The target is a bacterial protein containing a prokaryotic glutathione synthetase ATP-binding domain.

Target sequence: MIQKYIPEIVEGDKRILLIDGVPMEGAIARIPAEGELRGNLAAGASAVAKSLTTQDKWICDQVGPRLKELGLSLVGLDVIGDYLTEVNVTSPTCFREYKSLCDIDVASDFLDCLETKLT

Starting nanobody, numbered sequentially along the chain: QGQLVESGGGLVQPGGSLRLSCADAGDISNVILRAWYRQAPGKERELVARIVNNGDTAYADFVKGRFTISRDNAKSTLYLQMNSLKPEDTAMYYCARVDLGYRARITDYWGQGTRVTVSA

Here is the predicted structure of the unmutated complex.
């Protein structure tokens, strides 16, 4: 994998969570500390809320319908600049950041999604 | 493109079992998931089962606990154990790998298929 360095990393990477192929109304960005090449919260990177850009929405439109078709109810996308670098289908994180920074309760929305499928 | 090769299909009586295998010689570094699909004559191809990187699985409703998807990462091989086979399971079975491609393109790689026939 050659995703370890992308020139746009200085703008921070973003996590976008999708429930049933539909993105949350925001992203969680990790902005690298001054002089760092990669966002690392332990090394002083900050977590900030960002609105979805036009490119972010396009990415979600490209992958979201297929992720829903594949039965992947909760997915995390990692985006650096304009590039989708990872589709995390196993342990998406950032629930706390979404709640604290975006006032979005992803856990509740996910449970609602699951309850609909059980009925 | 992609080198997926299925095997293990054949003719079996109702109630019987088969194990399908899929060898995947291609680069798997960007895999989102691996899956089995099937296509019966005159019908559209449909998902049977899929498995993601951490081993989590999901199955189509018609499987009803009869099939098990699994993998052997060391051998780059995907399996489908099919038990309690019924005539309606008769189909061409395809192995698929779903990759993250260029610019958010999800790219599917398919094998040529292996035929399963379940006849009374």
């Amino acid at each position: 994998m050659i995703q370890k360095y992308i020139p746009e990393i200085v703008e921070g990477d973003k996590r976008i969570l999708l429930i049933d192929g539909v993105p949350m109304e925001g992203a969680i960005a990790r902005i690298p500390a001054e002089g760092e090449l990669r966002g690392n919260l332990a090394a002083g990177a900050s977590a900030v809320a960002k609105s979805l850009t036009t490119q972010d929405k396009w990415i979600c439109d490209q992958v979201g319908p297929r992720l829903k078709e594949l039965g992947l109810s909760l997915v995390g996308l990692d985006v650096i600049g304009d590039y989708l670098t990872e589709v995390n289908v196993t342990s998406p994180t950032c629930f706390r950041e979404y709640k604290s920074l975006c006032d979005i309760d992803v856990a509740s929305d996910f449970l609602d999604c699951l309850e609909t499928k059980l009925t | 493109q992609g080198q997926l090769v299925e095997s293990g299909g054949g003719l079996v009586q109702p109630g019987g079992s088969l194990r399908l295998s899929c060898a995947d010689a291609g680069d798997i570094s960007n895999v989102i998931l691996r899956a089995w699909y099937r296509q019966a004559p005159g019908k559209e191809r449909e998902l049977v089962a899929r498995i993601v990187n951490n081993g989590d699985t999901a199955y189509a409703d018609f499987v009803k606990g009869r099939f098990t998807i699994s993998r052997d990462n060391a051998k780059s091989t995907l399996y489908l154990q099919m038990n309690s086979l019924k005539p309606e399971d008769t189909a061409m079975y395809y192995c698929a790998r779903v990759d993250l491609g260029y610019r958010a393109r999800i790219t599917d790689y398919w094998g040529q298929g292996t035929r399963v026939t379940v006849s009374a």

All structures and binding changes here are computed by a model, not measured.

## Round 1: R103E

R103, in the binder's CDR3, only grazes target Q55 and W58, and the swap reverses its charge. Following R103E, predicted binding to the target is enhanced, and this variant becomes the working design.

E103 keeps a faint contact with W58, while binder I106 now reaches target L67. The glutamate forms no salt bridge, so the gain may come from more favorable overall electrostatics or a small resettling of the loop.

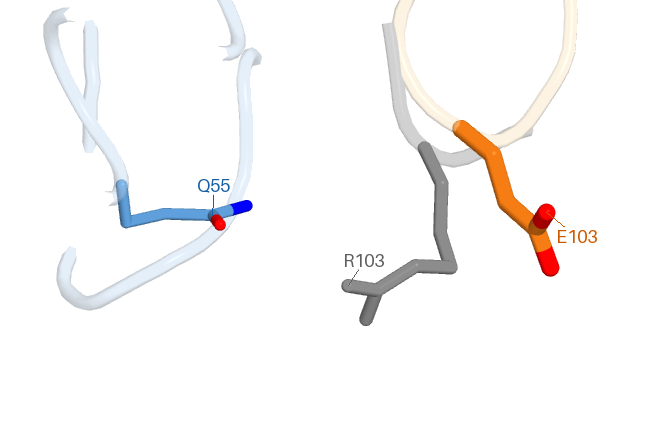
R103E beside target Q55, with the old side chain in gray, the new one in orange and the target in blue. Here and below, any dashes link polar atoms that lie close in one sampled model; a bond that most other predictions lack is treated as absent in the text.

## Round 2: L33T

L33 in the binder's CDR1 rests against target L70 and L72; threonine is shorter and more polar. Binding-wise, the L33T variant is predicted to be essentially unchanged, and the working design keeps leucine.

T33 holds on to L70 but not L72, and binder I106 parts from target L67. Binder R50 now leans on L72, which may compensate.

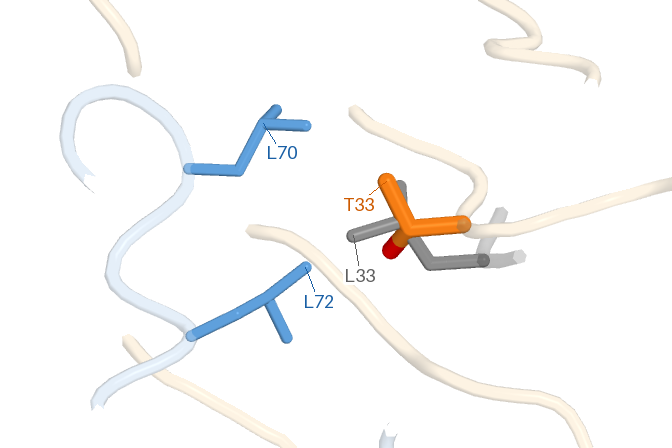
L33T with target L70 and L72.

## Round 3: R50K

R50 in the binder's CDR2 donates a hydrogen bond to the backbone of target G71. When R50K is introduced, the modelled complex is weaker, so arginine stays.

K50 retains the charge and the hydrogen bond and also touches target L72. Elsewhere, binder Y37 loses its hydrogen bond to target R66, and binder A104 leaves target L84. Arginine's broad, flat tip may seat the binder in a way that lysine cannot reproduce.

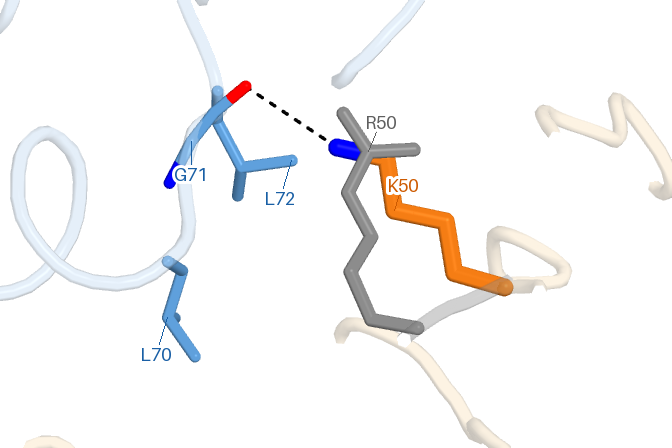
R50K next to target L70, G71 and L72.

## Round 4: N54S

Binder N54, also in CDR2, lies against target T90. Given N54S, the model expects binding that is about the same, and the swap is not carried forward.

S54 still meets T90, so a smaller polar residue seems sufficient. The hydrogen bonds from binder Y37 to target R66 and from binder R50 to target G71 both disappear, which suggests that neither is essential.

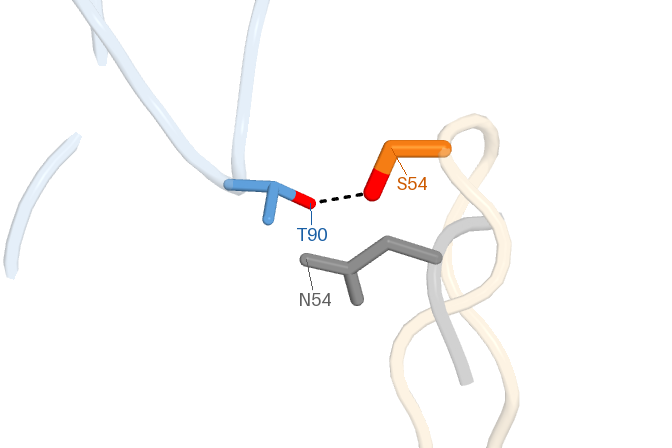
N54S alongside target T90.

## Round 5: A104F

The methyl group of binder A104, in CDR3, sits against target I59 and L84, and the swap adds an aromatic ring. The A104F variant is predicted to bind the target worse, so alanine remains.

F104 keeps both partners and extends to target W58 and Y83. Wider contact need not mean a better fit: the ring probably crowds a spot where the loop runs close to the target.

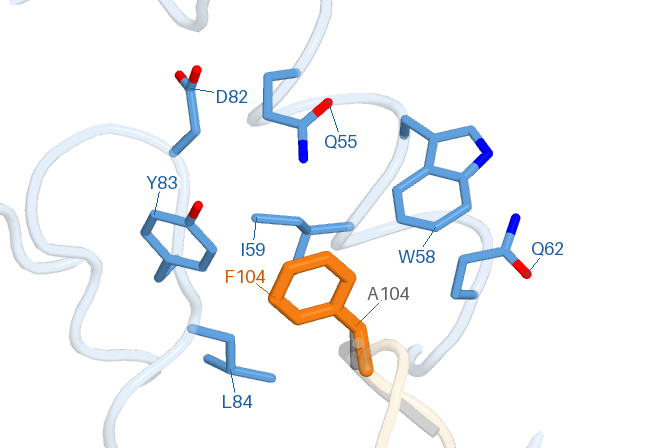
A104F among target Q55, W58, I59, Q62, D82, Y83 and L84.

## Round 6: D27V

D27 in the binder's CDR1 has no lasting contact with the target. Where D27V is made, this binder's computed affinity is roughly preserved, and the working design keeps aspartate.

V27 finds no partner either, and a hydrophobic group presumably offers little when it has nothing to bury itself against. The hydrogen bonds from binder Y37 and R50 again drop out at no evident cost.

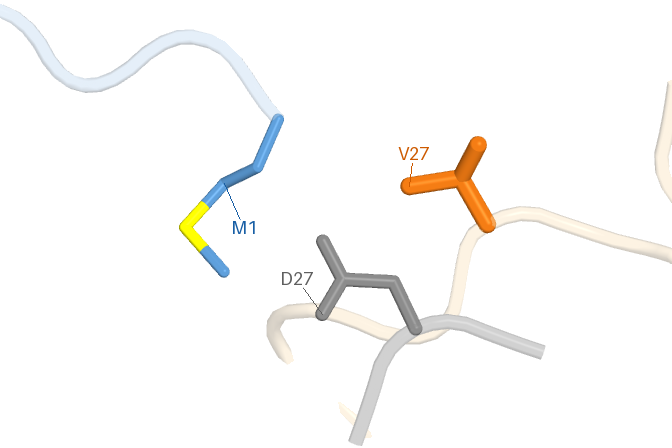
D27V shown with target M1.

## Round 7: N53S

Binder N53, in CDR2, just brushes target T90. Following N53S, predicted binding is essentially unaltered, and asparagine is retained.

S53 has the same glancing contact, and the other contacts hold. The position appears too peripheral for an exchange of small polar residues to matter.

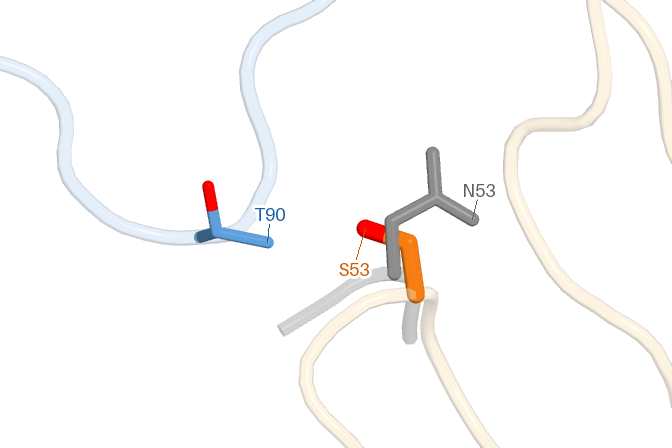
N53S near target T90.

## Round 8: L33I

This swap replaces binder L33, which touches target L70 and L72, with its isomer. In terms of predicted binding, the L33I variant is impaired, so leucine stays.

I33 reaches both target leucines, while binder I106 loses target L67. However, the tolerated L33T loses that contact too, and threonine shares isoleucine's branching next to the backbone. Neither the contacts nor branching alone explains the decline.

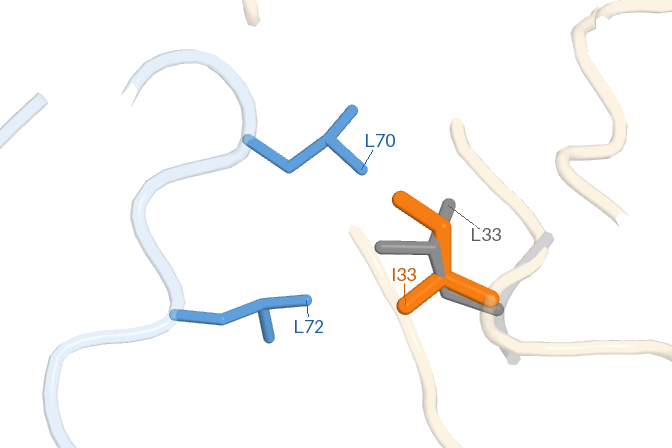
L33I with target L70 and L72.

## Round 9: L100W

L100 in the binder's CDR3 lies on a target strand, touching L84, E86 and V87. When L100W is introduced, the complex is predicted to be tighter, and the working design becomes L100W+R103E.

W100 keeps those partners and adds target T85. Binder Y102 also settles against T85 and forms a backbone-to-backbone hydrogen bond with L84. The broad indole ring likely covers the strand better and helps align the loop with it. That apparently outweighs losing the contact of binder L33 with target L72 and the hydrogen bonds from binder Y37 and R50.

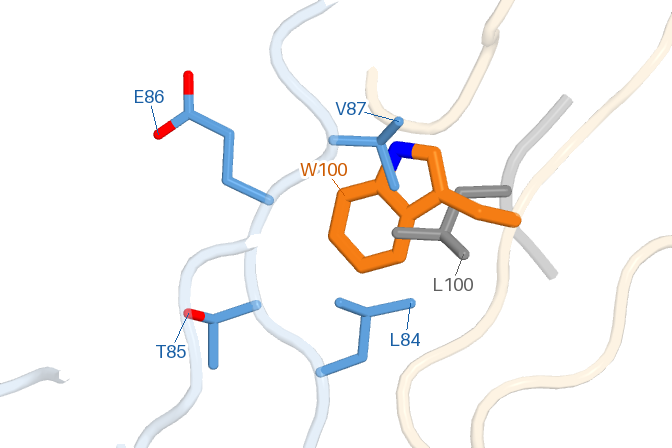
L100W over target L84, T85, E86 and V87.

## Round 10: W100H

Binder W100 spans target L84 through V87; histidine has a smaller, more polar ring. Given W100H, the model expects diminished binding, and tryptophan is kept.

H100 touches E86 and V87 but gives up L84 and T85. Since leucine also reaches L84, the strand seems to reward hydrophobic coverage more than aromatic character as such.

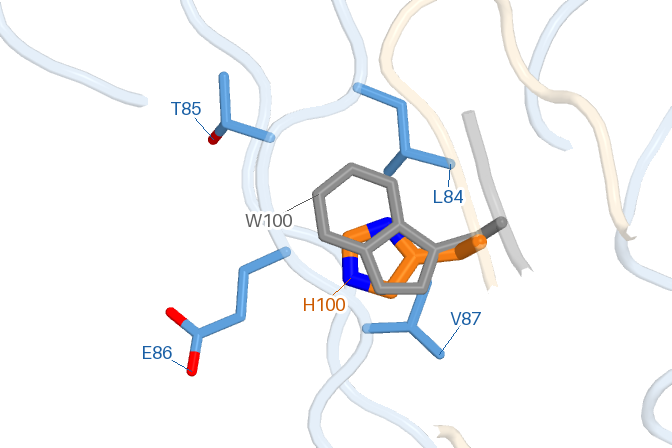
W100H over target L84, T85, E86 and V87.

## Round 11: G101S

G101 in the binder's CDR3 makes only marginal contact with target L84. The G101S variant is predicted to bind the target better, and the swap joins the working design.

S101 is no more engaged with L84, so the contacts do not account for the gain. One possibility is that replacing flexible glycine steadies the loop between binder W100 and Y102.

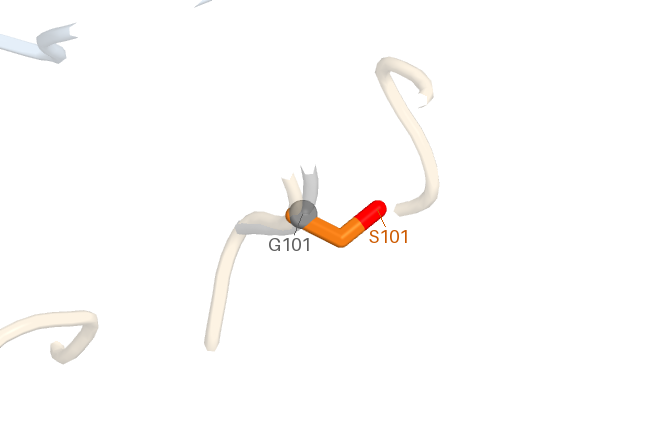
G101S, with no target residue near enough to be drawn.

## Round 12: D108K

Binder D108, in CDR3, forms a salt bridge with R66 on a target helix. Where D108K is made, predicted affinity falls sharply, so aspartate stays.

K108 has no stable partner on the target, and the binder shifts position. The likely cause is that an attraction to R66 has become a repulsion between positive charges.

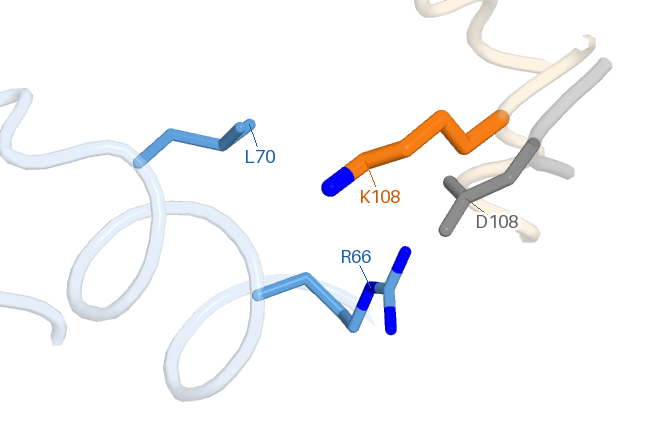
D108K with target R66 and L70.

## Round 13: I32Y

In the working design, I32 of CDR1 nestles against target L67. Following I32Y, modelled binding is greatly reduced, and isoleucine is retained.

Y32 touches target L67, L70 and V87, and binder R50 gains a hydrogen bond to the L70 backbone. Despite these additions, tyrosine may be too bulky for this hydrophobic patch, or may bury its hydroxyl without a partner.

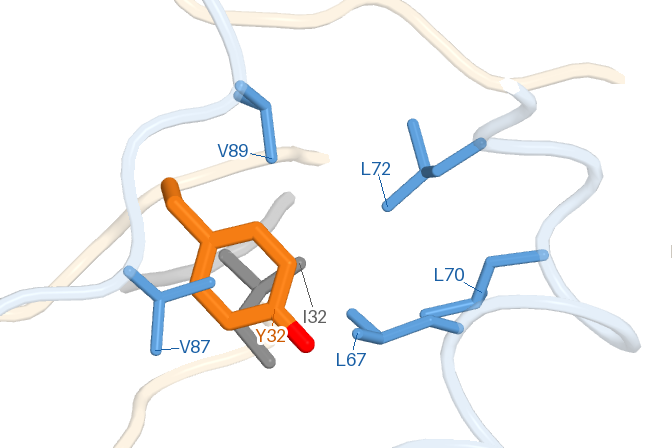
I32Y among target L67, L70, L72, V87 and V89.

## Round 14: I106Y

I106 in the binder's CDR3 presses against V63 and R66 on the target helix. Binding-wise, the I106Y variant is predicted to be severely impaired, and it is set aside.

The model cannot place this variant reliably, so its contacts are unknown. A plausible reading is that the long, rigid ring does not fit where isoleucine meets the helix.

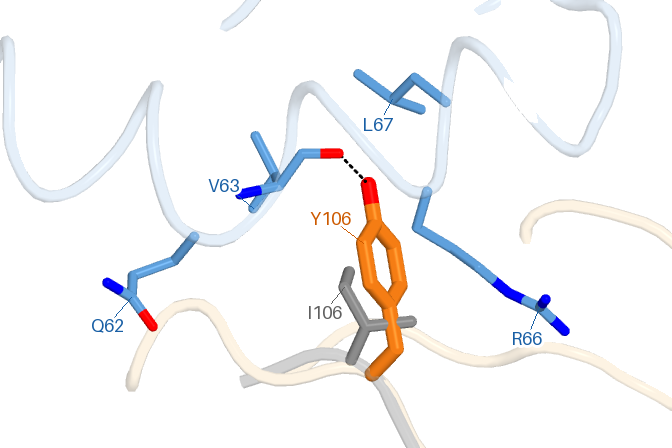
I106Y with target Q62, V63, R66 and L67.

## Round 15: Y102S

Binder Y102, in CDR3, contacts target Y83 and T85, and its backbone hydrogen-bonds to that of L84. When Y102S is introduced, the predicted complex is about as tight, and the working design keeps tyrosine.

S102 loses T85 but preserves the Y83 contact and the hydrogen bond. This position probably contributes more through its backbone than through its ring.

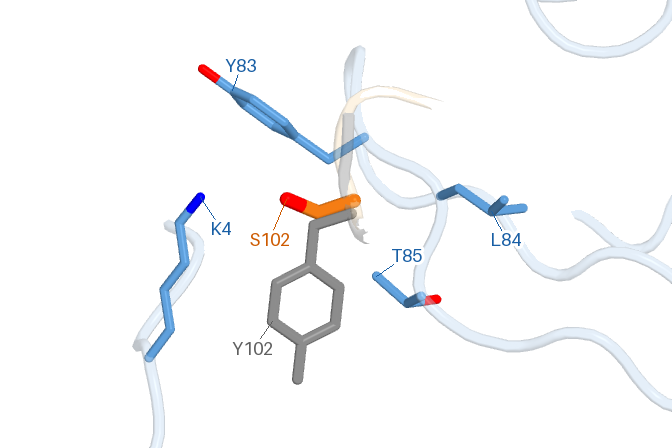
Y102S with target K4, Y83, L84 and T85.

## Round 16: A104V

Binder A104 now sits against target I59 and Q62, and valine enlarges it modestly. Given A104V, the model expects diminished binding, so alanine stays.

V104 adds target W58 and L84 to its contacts, but binder Y102 loses its backbone hydrogen bond with L84. Together with A104F, this suggests that room is limited; here the extra bulk may lever the loop off the strand.

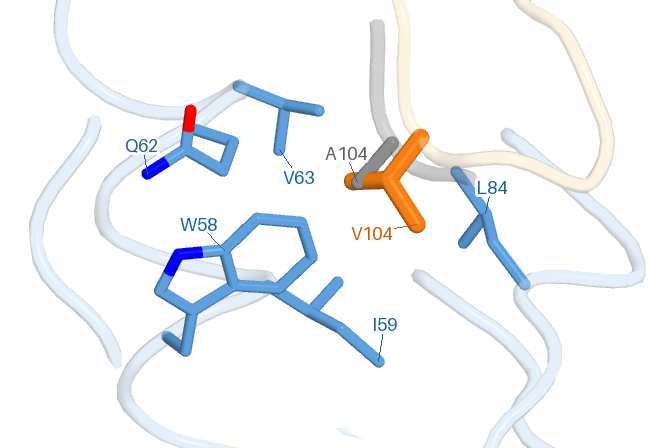
A104V among target W58, I59, Q62, V63 and L84.

## The resulting design

The best design overall is L100W+G101S+R103E. It is predicted to bind far better than the starting nanobody, with moderate confidence in the modelled interface.

Final sequence: QGQLVESGGGLVQPGGSLRLSCADAGDISNVILRAWYRQAPGKERELVARIVNNGDTAYADFVKGRFTISRDNAKSTLYLQMNSLKPEDTAMYYCARVDWSYEARITDYWGQGTRVTVSA

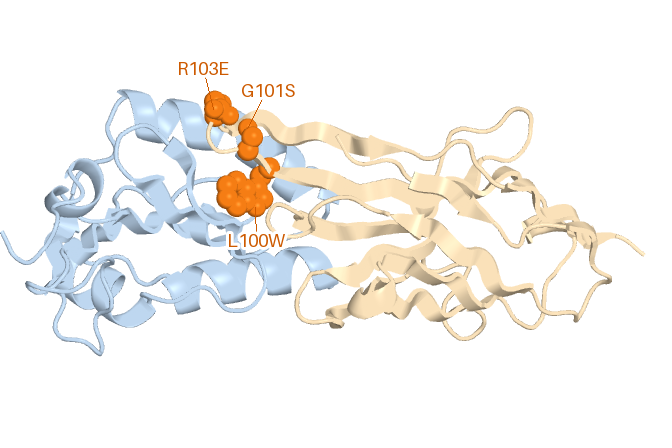
The whole final complex, with the target in pale blue, the binder in pale orange and side chains that differ from the start as orange spheres.

The predictions favor a binder whose CDR3 engages both the target strand from Y83 to V87 and the helical surface from I59 to R66. On the strand, they prefer a broad hydrophobic residue at binder position 100, with tryptophan the best tried, and the backbone hydrogen bond at 102 survives with either tyrosine or serine. Serine at 101 and glutamate at 103 help despite little direct contact. On the helical side, they favor a small alanine at 104, an aliphatic isoleucine at 106 and an acidic D108 opposite target R66.

Outside CDR3, the model prefers binder I32 and L33 against target L67 and L70, although threonine is tolerated at 33, and arginine over lysine at 50. Binder V52 and V98 touch target V89 and L70, respectively, but are untested. The swaps tried at 27, 53 and 54 make little difference.

The predictions argue most strongly against tyrosine at 32 or 106 and a positive charge at 108, and also against enlarging 104, isoleucine at 33 and histidine at 100. Among the hydrophobic contacts tested, added bulk pays only at position 100, over the strand.